Designing an antibody against a Stenotrophomonas ComEA protein

The target is a ComEA family DNA-binding protein from an unclassified Stenotrophomonas, possibly just one domain of it.

Target sequence: MGLLLSGAAWTAERININTADAAALEQGLTNVGPVKAQAIVTYRRQHGPFLRVEDLTRVKGIGTATVERNRQRMTVGTRQAPTAAPSRQDVPAPVPRR

Starting antibody Fv, numbered sequentially along each chain: VH: QVQLVQSGAEVKKPGESVKVSCKASGYTSTSDLIHWVRQAPGQGLEWMGWIDLYDGSTQYNEKFKGRVTITADKSTSTAYMELSSLRSEDTAVYYCARERNGNYYWGQGTTVTVSS VL: DIQMTQSPSSLSASVGDRVTITCKASQNVDDDLAWYQQKPGKAPKLLISSASSLQSGVPSRFSGSGSGTDFTLTISSLQPEDFATYFCQQDYDLPFTFGQGTKVEIK

This is the structural model for those sequences.
């Protein structure tokens, strides 16, 4: 058994609604059961990642109450903040080759 | 399993404040919401707000315009609702309700009477 | 705020009757609609969540239906313990809002 569990470590993390699978969403979000969790995953696969947690309301069955119940438990991930380096525009980067 | 016991009835005058307590017994969870809901005599239910026991964050019905404050003390498993600048229309039974995974556990209610 | 309007506001019925109560939301709430039963001097009791999901321990004579803006609570065969006031509630958007209630009385 190599896993060390610490109460402080698991109380600090938010769930990433763009990368978590349906099981993780269901476990990590209040008032999100298997159907709503799968709907979130399906929606982001079809429409691209959520830009804000509020955009969860675009998923069928998710209203503002569910978003607000979970606001402190969710993240969309981070967009890199502009650096203090030279005067580059803060516009989205070009679409990466992939 | 989870039981909620609220503080006793209060009689107040307009302009005063009231603070109602709601103590959970049986067990506690850090992922629950504690709601406060009131019911004026012969009327329907009105949601006042909640506190998230996970991080202490709150949501309020804007109707109360900053007159309501909801707090919790995890060490005593007790939530509180304070309503300030009381008016006669604040006469109601005040309920706490603990929400966990879509289940609701209600306190017995606390009657607050506001009269001059 | 989403307004919830119940019909009727009261009704009289006999034991064994089929009772139907409706709830209309002023805007779409999907299936985020709950039904509560409340007896005098008691806290509300959740009967149905998500428009049609019967809560544990609630008798099967209770059923809920509908989605979007129009919802129905049905009691298929009214029992003496069912004389109470019934409320719908949406939990789709904040603030949560309740219908004004429907009182079911003995005829």
């Amino acid at each position: 058994m190599g896993l060390l569990l610490s109460g402080a470590a698991w109380t600090a993390e938010r769930i990433n609604i763009n990368t978590a699978d349906a099981a993780a969403l269901e476990q990590g979000l209040t008032n999100v059961g298997p159907v709503k969790a799968q709907a979130i995953v399906t929606y982001r696969r079809q429409h691209g990642p959520f830009l804000r947690v509020e955009d969860l309301t675009r998923v069928k069955g998710i209203g503002t109450a569910t978003v607000e119940r979970n606001r402190q438990r969710m993240t969309v991930g981070t967009r890199q903040a502009p650096t203090a380096a030279p005067s580059r525009q803060d516009v989205p980067a070009p679409v990466p080759r992939r | 399993q989870v039981q909620l016991v609220q503080s006793g009835a209060e009689v107040k005058k307009p302009g005063e404040s009231v603070k109602v307590s709601c103590k959970a017994s049986g067990y506690t969870s850090t992922s629950d919401l504690i709601h406060w809901v009131r019911q004026a005599p012969g009327q329907g239910l009105e949601w006042m707000g909640w506190i998230d026991l996970y991080d202490g964050s709150t949501q309020y019905n804007e109707k109360f315009k900053g007159r309501v404050t909801i707090t919790a003390d995890k060490s005593t498993s007790t939530a509180y609702m304070e309503l300030s600048s009381l008016r006669s229309e604040d006469t109601a039974v005040y309920y706490c309700a603990r929400e966990r995974n879509g289940n609701y556990y209600w306190g017995q209610g606390t009657t607050v009477t506001v009269s001059s | 705020d989403i307004q919830m309007t119940q019909s009727p506001s009261s009704l009289s019925a006999s034991v064994g009757d089929r009772v139907t109560i409706t709830c209309k939301a002023s805007q779409n709430v999907d299936d985020d609609l709950a039904w509560y039963q409340q007896k005098p001097g008691k806290a509300p009791k959740l009967l149905i969540s998500s428009a049609s999901s019967l809560q544990s321990g609630v008798p099967s004579r209770f059923s809920g239906s509908g989605s979007g803006t129009d919802f129905t609570l049905t009691i298929s065969s009214l029992q003496p313990e069912d004389f109470a006031t019934y409320f719908c509630q949406q939990d789709y958007d904040l603030p949560f809002t309740f219908g004004q209630g429907t009182k079911v009385e003995i005829k």

Every structure and outcome here is computed, and none is measured.

1. Is the variant with heavy Y54H and E99W predicted to bind more strongly than the starting design? Prediction: no, it appears to bind more weakly. The mutations put a smaller, more polar ring in CDR-H2 and replace an acid with a bulky aromatic in CDR-H3. Neither design settles into a reliable pose, so contacts cannot explain the drop. The starting design remains the reference, the best so far on which each round builds.

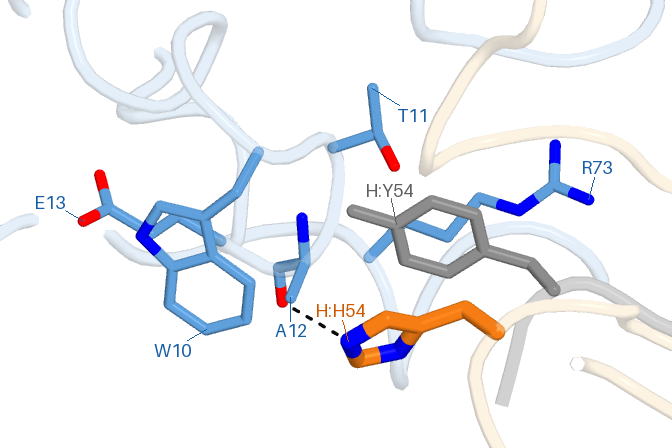
Heavy Y54H with target Trp10, Glu13 and Arg73, showing the old side chain in gray, the new one in orange and target residues in blue. Dashes in these pictures mark polar contacts in a single prediction; some don't hold up in repeat predictions, and the text doesn't count them.

2. Do heavy S31D and light D30E make a stronger or weaker binder than the reference? Prediction: neither, it is about on par. One adds negative charge to CDR-H1, and the other lengthens an acid in CDR-L1. The model still cannot place the antibody with confidence, and neither mutation is kept.

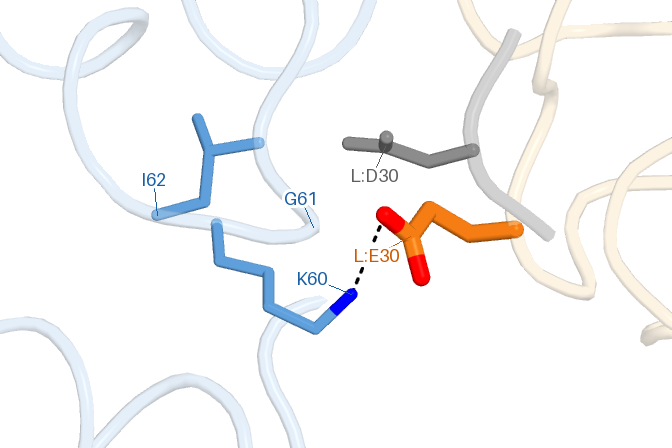
Light D30E with target Lys60, Gly61 and Ile62.

3. Would heavy Y54G with light F96L impair recognition of the target? Prediction: no, recognition would improve. A defined pose emerges, although heavy Gly54 makes no lasting contact and light Leu96, in CDR-L3, only grazes target Ala65 and Arg69. Shedding aromatic bulk may let the surrounding loops settle against the target, but either mutation could be responsible. Both enter the reference.

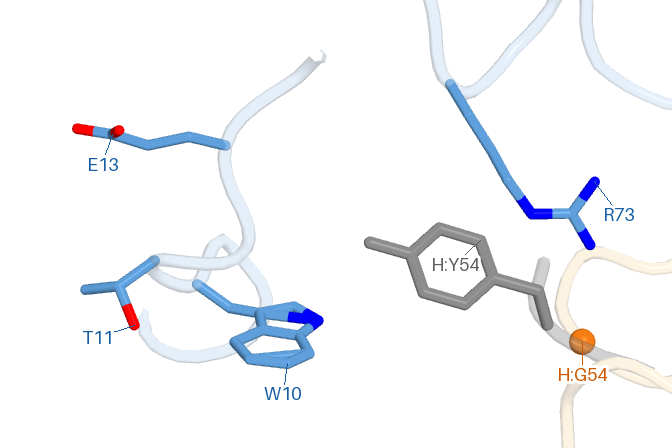
Heavy Y54G with target Trp10, Thr11, Glu13 and Arg73.

4. Do heavy W50E and light Y92E disrupt association with the target? Prediction: yes, association is disrupted. In the reference, heavy Trp50 of CDR-H2 lies against Glu68 and Arg69 on a target helix. Light Tyr92 of CDR-L3 covers the target loop from Gly61 to Gly63, while its backbone hydrogen-bonds to that of target Thr64 and Ala65. With the glutamates, no dependable pose remains, probably because flexible acids are poor substitutes for broad packing surfaces. The pair is dropped.

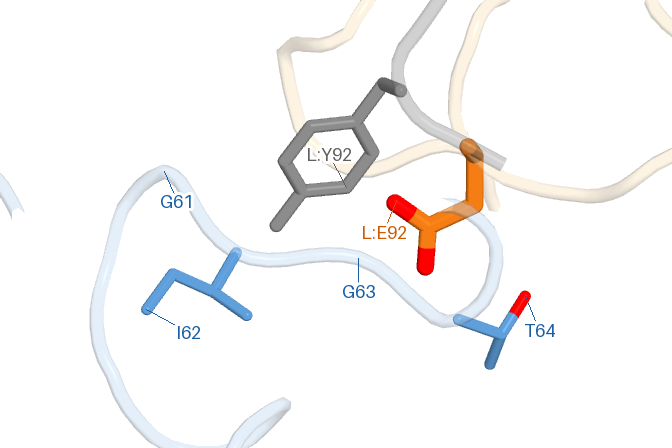
Light Y92E with target Gly61, Ile62, Gly63 and Thr64.

5. Light D32I with light Y92L makes a better binder than the reference: agree or disagree? Prediction: agree, it binds far better. Position 32, in CDR-L1, gives up a salt bridge to target Lys36 and instead rests against target Gly61. Light Leu92 preserves the tyrosine's packing and backbone hydrogen bonds. Glycines leave a loop's backbone exposed, and branched hydrophobic side chains may cover this one well enough to outweigh the lost charge pair. Both mutations are carried forward.

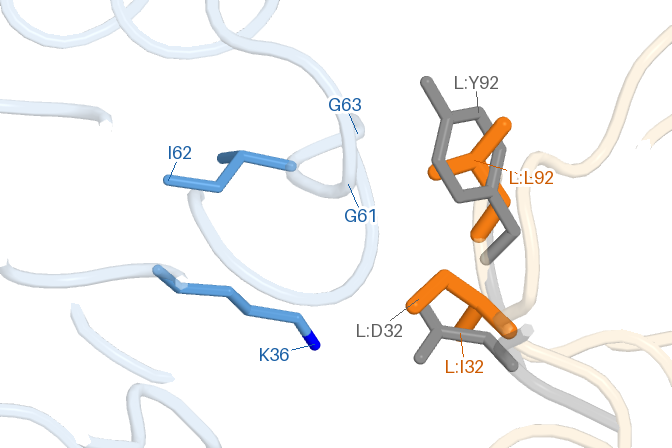
Light Y92L and D32I with target Lys36, Gly61, Ile62 and Gly63.

6. Is the variant with heavy G102S and light D91W predicted to bind more strongly? Prediction: no, it appears to bind much more weakly. Heavy Gly102 in CDR-H3 has no stable contact to lose, but light Asp91 in CDR-L3 forms a salt bridge with target Arg69. Tryptophan removes that charge and adds bulk, and the pose becomes uncertain. The missing bridge is a plausible cause, though serine could also alter the heavy loop's shape. The reference stands.

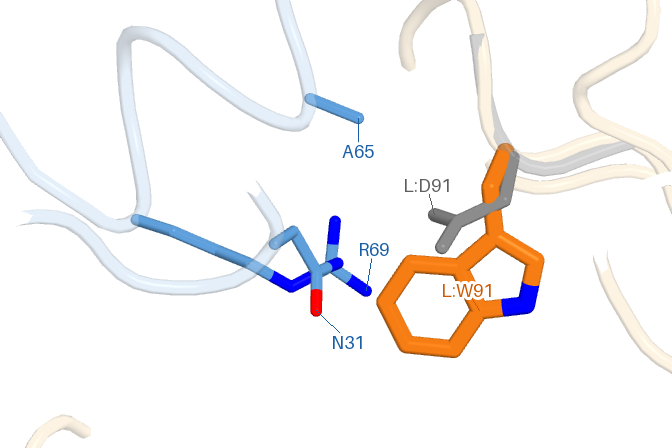
Light D91W laid onto the reference pose, with target Asn31, Ala65 and Arg69.

7. Do heavy W50L and Q59K make a stronger or weaker binder? Prediction: much weaker. Heavy Leu50 loses the tryptophan's hold on target Glu68 and Arg69. Also in CDR-H2, Lys59 turns the glutamine's hydrogen bond with target Glu68 into a salt bridge, but brings its positive charge near target Arg71. Light Asp31 gains a bridge to target Lys36 as well. The new charge pairs apparently cannot offset the lost packing and possible repulsion, and neither mutation is kept.

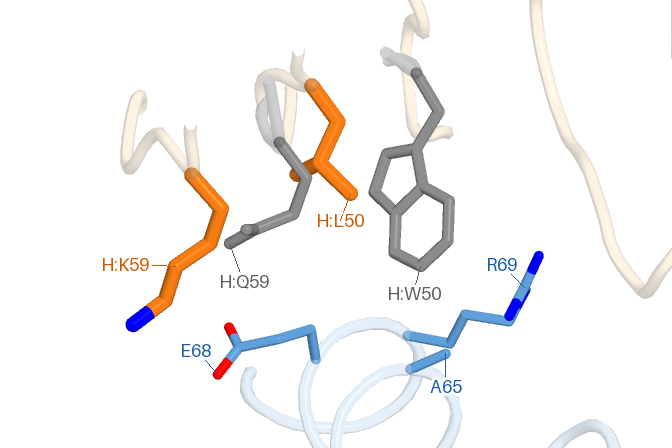
Heavy Q59K and W50L with target Ala65, Glu68 and Arg69.

8. Would heavy L33F with heavy D55N impair recognition? Prediction: no, recognition would improve. Heavy Leu33 in CDR-H1 touches target Arg69, and phenylalanine keeps that contact while reaching target Thr30 too. Heavy Asn55 in CDR-H2 sits against target Gln72, just as the aspartate does. Elsewhere, heavy Glu99 gains a hydrogen bond to target Asn31, and heavy Asn101 to that residue's backbone. A flat ring suits an arginine neighbor and may help seat CDR-H3, though its effect is not isolated. This becomes the reference.

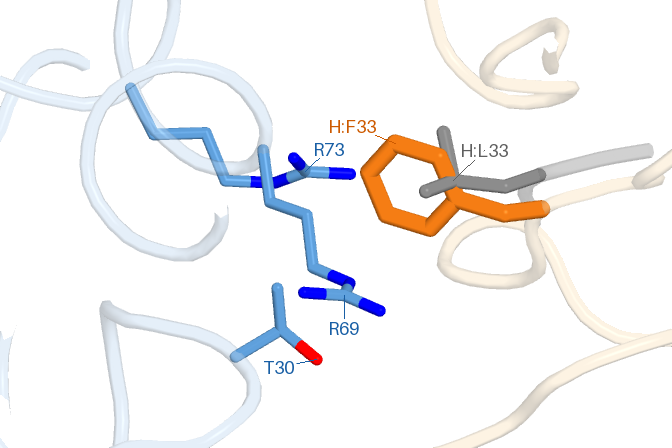
Heavy L33F with target Thr30, Arg69 and Arg73.

9. Do heavy N101S and light L96I disrupt association? Prediction: yes, severely. The model can no longer place the antibody reliably. Serine may be too short to make heavy Asn101's hydrogen bond to the backbone of target Asn31. Light Leu96 only brushes target Ala65 and Arg69, but isoleucine branches closer to the backbone and could disturb CDR-L3. Both mutations are discarded.

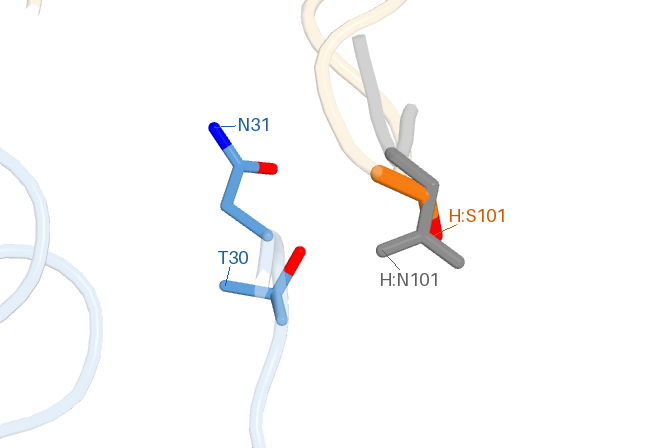
Heavy N101S laid onto the reference pose, with target Thr30 and Asn31.

10. Heavy N55F with light L92Y makes a better binder: agree or disagree? Prediction: disagree, it is about equal. Heavy Phe55 extends its contact from target Gln72 to Trp10 and Arg73. The restored light Tyr92 keeps the backbone hydrogen bonds and packs against target Ile62 and Gly63, but both it and light Ile32 lose touch with target Gly61. Gains and losses may cancel, or both positions may simply be tolerant. The reference is unchanged.

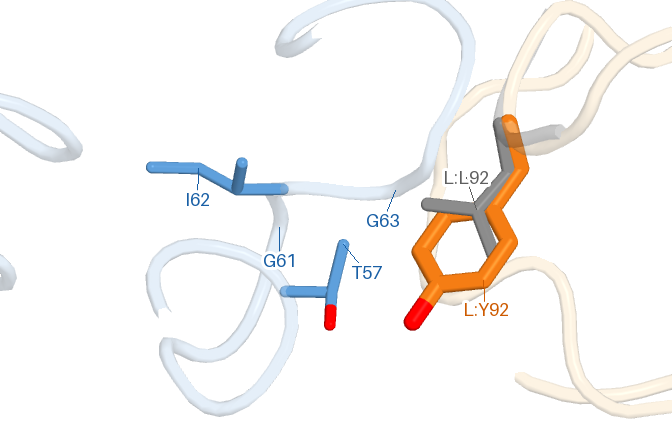
Light L92Y with target Thr57, Gly61, Ile62 and Gly63.

11. Is the variant with heavy T30L and light I32F predicted to bind more strongly? Prediction: no, it appears to bind much more weakly. Heavy position 30, in CDR-H1, loses only a glancing contact with target Arg73. Light Phe32 keeps target Gly61 and adds Lys36. However, light Asp30 stops packing against target Gly61, and heavy Glu99 and Asn101 lose their hydrogen bonds to target Asn31. The larger ring may be nudging neighboring loops out of place. Neither mutation is kept.

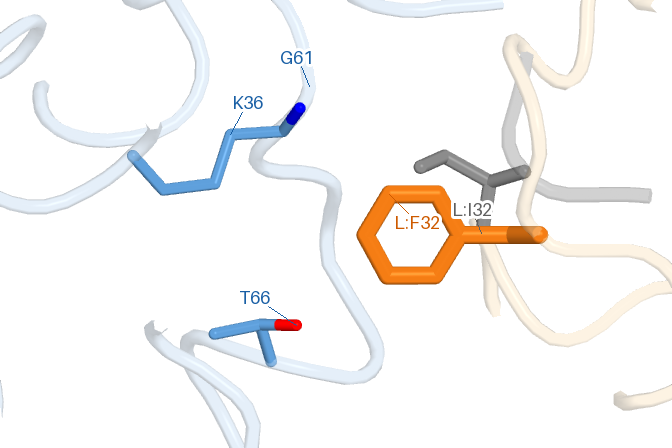
Light I32F with target Lys36, Gly61 and Thr66.

12. Do heavy G102Y and light L94H make a stronger or weaker binder? Prediction: much weaker, with no trustworthy pose. In the reference, heavy Gly102 just reaches target Asn31, so a tyrosine may not fit. Light Leu94 in CDR-L3 rests on target Ala65 and Glu68 and hydrogen-bonds through its backbone to target Thr64. A polar histidine ring may sit less comfortably on that helix. The pair is dropped.

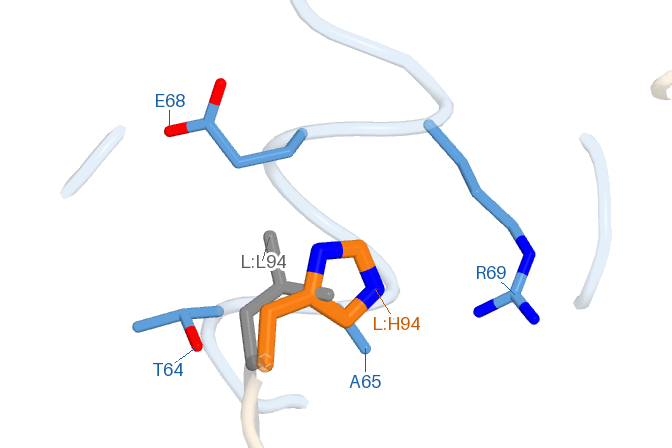
Light L94H laid onto the reference pose, with target Thr64, Ala65, Glu68 and Arg69.

13. Would heavy F33Y with light I32G impair recognition? Prediction: yes, recognition would be impaired. Heavy Tyr33 still lies against target Arg69 and adds hydrogen bonds to its backbone and to target Arg73, but no longer reaches target Thr30. Light Gly32 has no side chain to cover target Gly61, and heavy Asn101 loses its bond to target Asn31. The added polar contacts seem not to repay these losses, so the reference stays.

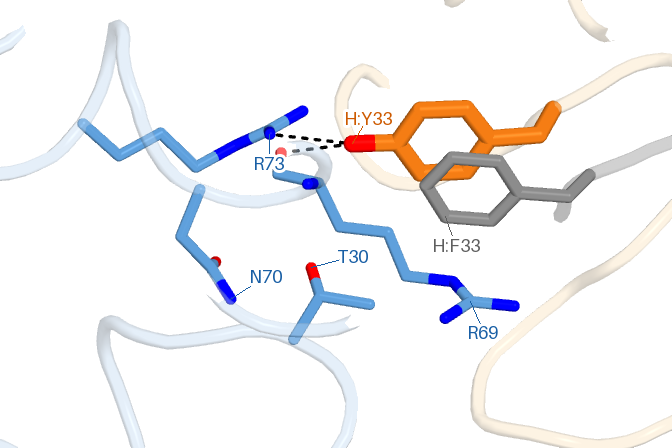
Heavy F33Y with target Thr30, Arg69, Asn70 and Arg73.

14. Do heavy W50F and light L92Q disrupt association? Prediction: yes, association is disrupted. Heavy Trp50 spans target Ala65, Glu68 and Arg69, whereas the smaller phenylalanine reaches only Arg69. Light Gln92 retains the backbone hydrogen bonds but packs only against target Gly63, losing Gly61 and Ile62. The pose shifts, and light Ile32 also leaves target Gly61. Thinner coverage of both helix and loop is the likely cost, and neither mutation is kept.

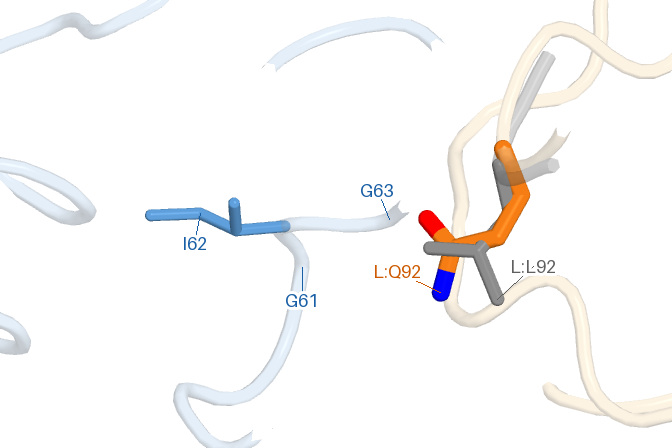
Light L92Q with target Gly61, Ile62 and Gly63.

15. Light D93G with light L96F makes a better binder: agree or disagree? Prediction: disagree, it binds worse. Light Asp93 in CDR-L3 hydrogen-bonds to both the side chain and backbone of target Thr64, near the start of the helix, where an acid is often favorable. Glycine merely skims target Thr64 and Ala65. The restored light Phe96 packs against target Ala65, but heavy Asn101 loses its bond to target Asn31. Either mutation could contribute, and both are discarded.

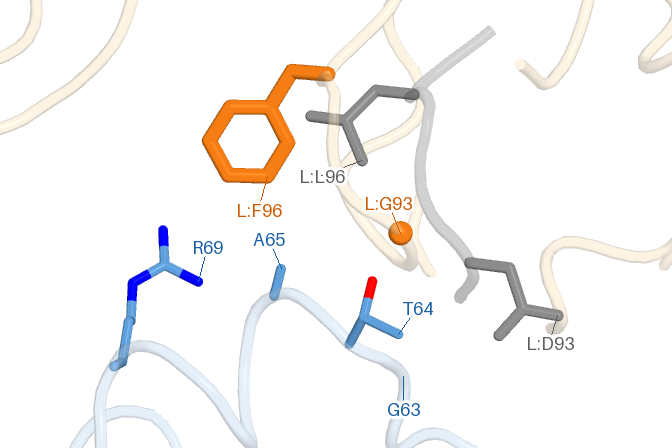
Light D93G and L96F with target Gly63, Thr64, Ala65 and Arg69.

16. Is the variant with heavy F33D and H35D predicted to bind more strongly? Prediction: no, it appears to bind much more weakly. Both CDR-H1 aspartates form salt bridges with target Arg69, which heavy His35 only grazes, and Asp33 also pairs with target Arg73. Heavy Ser31 and light Asp91 gain hydrogen bonds to target Arg73 and Asn31, respectively. Against that, the phenylalanine's packing disappears, heavy Gln59 leaves target Glu68, and heavy Glu99 loses its bond to target Asn31. Crowding acids together and stripping away their water may cost more than the bridges return. The reference stands.

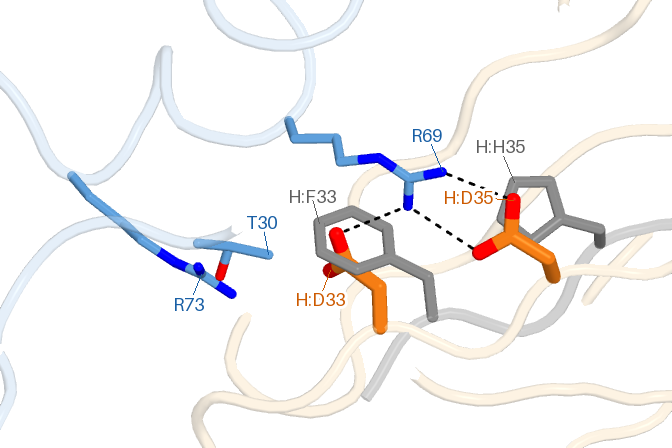
Heavy F33D and H35D with target Thr30, Arg69 and Arg73.

17. Do heavy S57N and light L96E make a stronger or weaker binder? Prediction: weaker. Heavy Asn57 in CDR-H2 makes fuller contact with target Gln72 than serine does, light Glu96 turns a faint contact with target Arg69 into a salt bridge, and heavy Gly102 gains a backbone hydrogen bond to target Asn31. These gains do not explain the drop. One possibility is that target Arg69, already paired with light Asp91 and heavy Glu99, has little use for another acid. Neither mutation is kept.

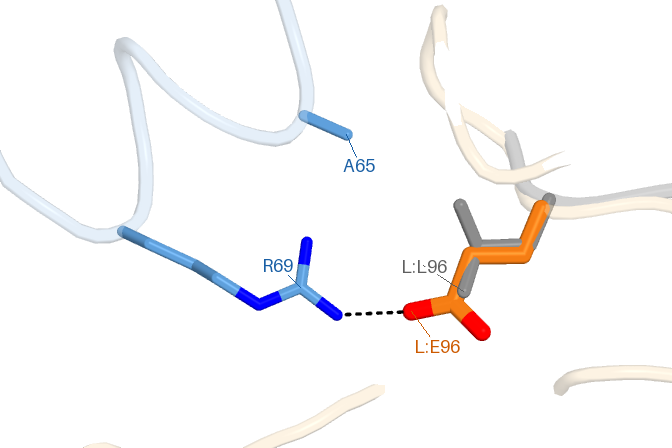
Light L96E with target Ala65 and Arg69.

The best design overall comes from round 8 and carries heavy L33F, Y54G and D55N with light D32I, Y92L and F96L. It is predicted to bind far better than the starting design, and its modelled interface is confident.

Final sequence: VH: QVQLVQSGAEVKKPGESVKVSCKASGYTSTSDFIHWVRQAPGQGLEWMGWIDLGNGSTQYNEKFKGRVTITADKSTSTAYMELSSLRSEDTAVYYCARERNGNYYWGQGTTVTVSS VL: DIQMTQSPSSLSASVGDRVTITCKASQNVDDILAWYQQKPGKAPKLLISSASSLQSGVPSRFSGSGSGTDFTLTISSLQPEDFATYFCQQDLDLPLTFGQGTKVEIK

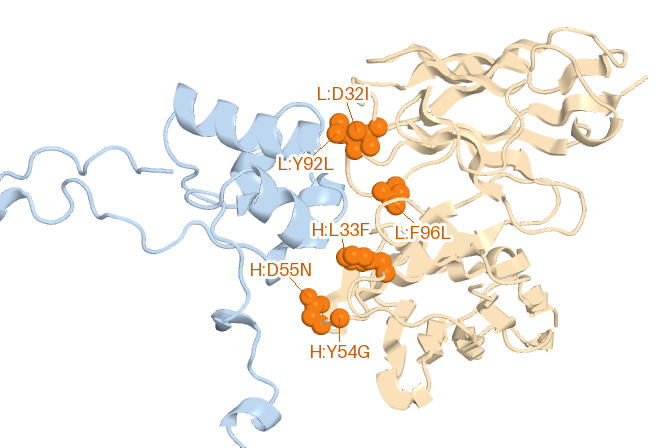
The whole final complex, with the target in pale blue, the binder in pale orange and side chains that differ from the start as orange spheres.

So what does this target want from a binder? Because the mutations come in pairs, individual preferences remain inferences. Along the target helix, the predictions favor aromatic packing combined with well-placed acids. Heavy Trp50 covers target Ala65, Glu68 and Arg69, and heavy Phe33 links target Arg69 to Thr30. Light Asp91 and heavy Glu99 balance the charge of target Arg69, while heavy Asp52 pairs with target Arg73.

Over the target's Gly61 to Gly63 loop, the predictions favor a medium-sized hydrophobe such as isoleucine at light 32 and leucine, or possibly tyrosine, at light 92. CDR-L3 continues onto the helix through backbone hydrogen bonds and the packing of light Leu94. Polar side chains suit the remaining anchors: light Asp30 at the backbone of target Gly61, light Asp93 at target Thr64, heavy Gln59 at target Glu68, and heavy Glu99 and Asn101 at target Asn31. Heavy 55, beside target Gln72, appears more permissive.

The predictions favor keeping glycine at heavy 54 and 102 and leucine at light 96. They argue against shrinking heavy Trp50, making light 32 much larger or smaller, and adding more acids around target Arg69, especially at the expense of packing.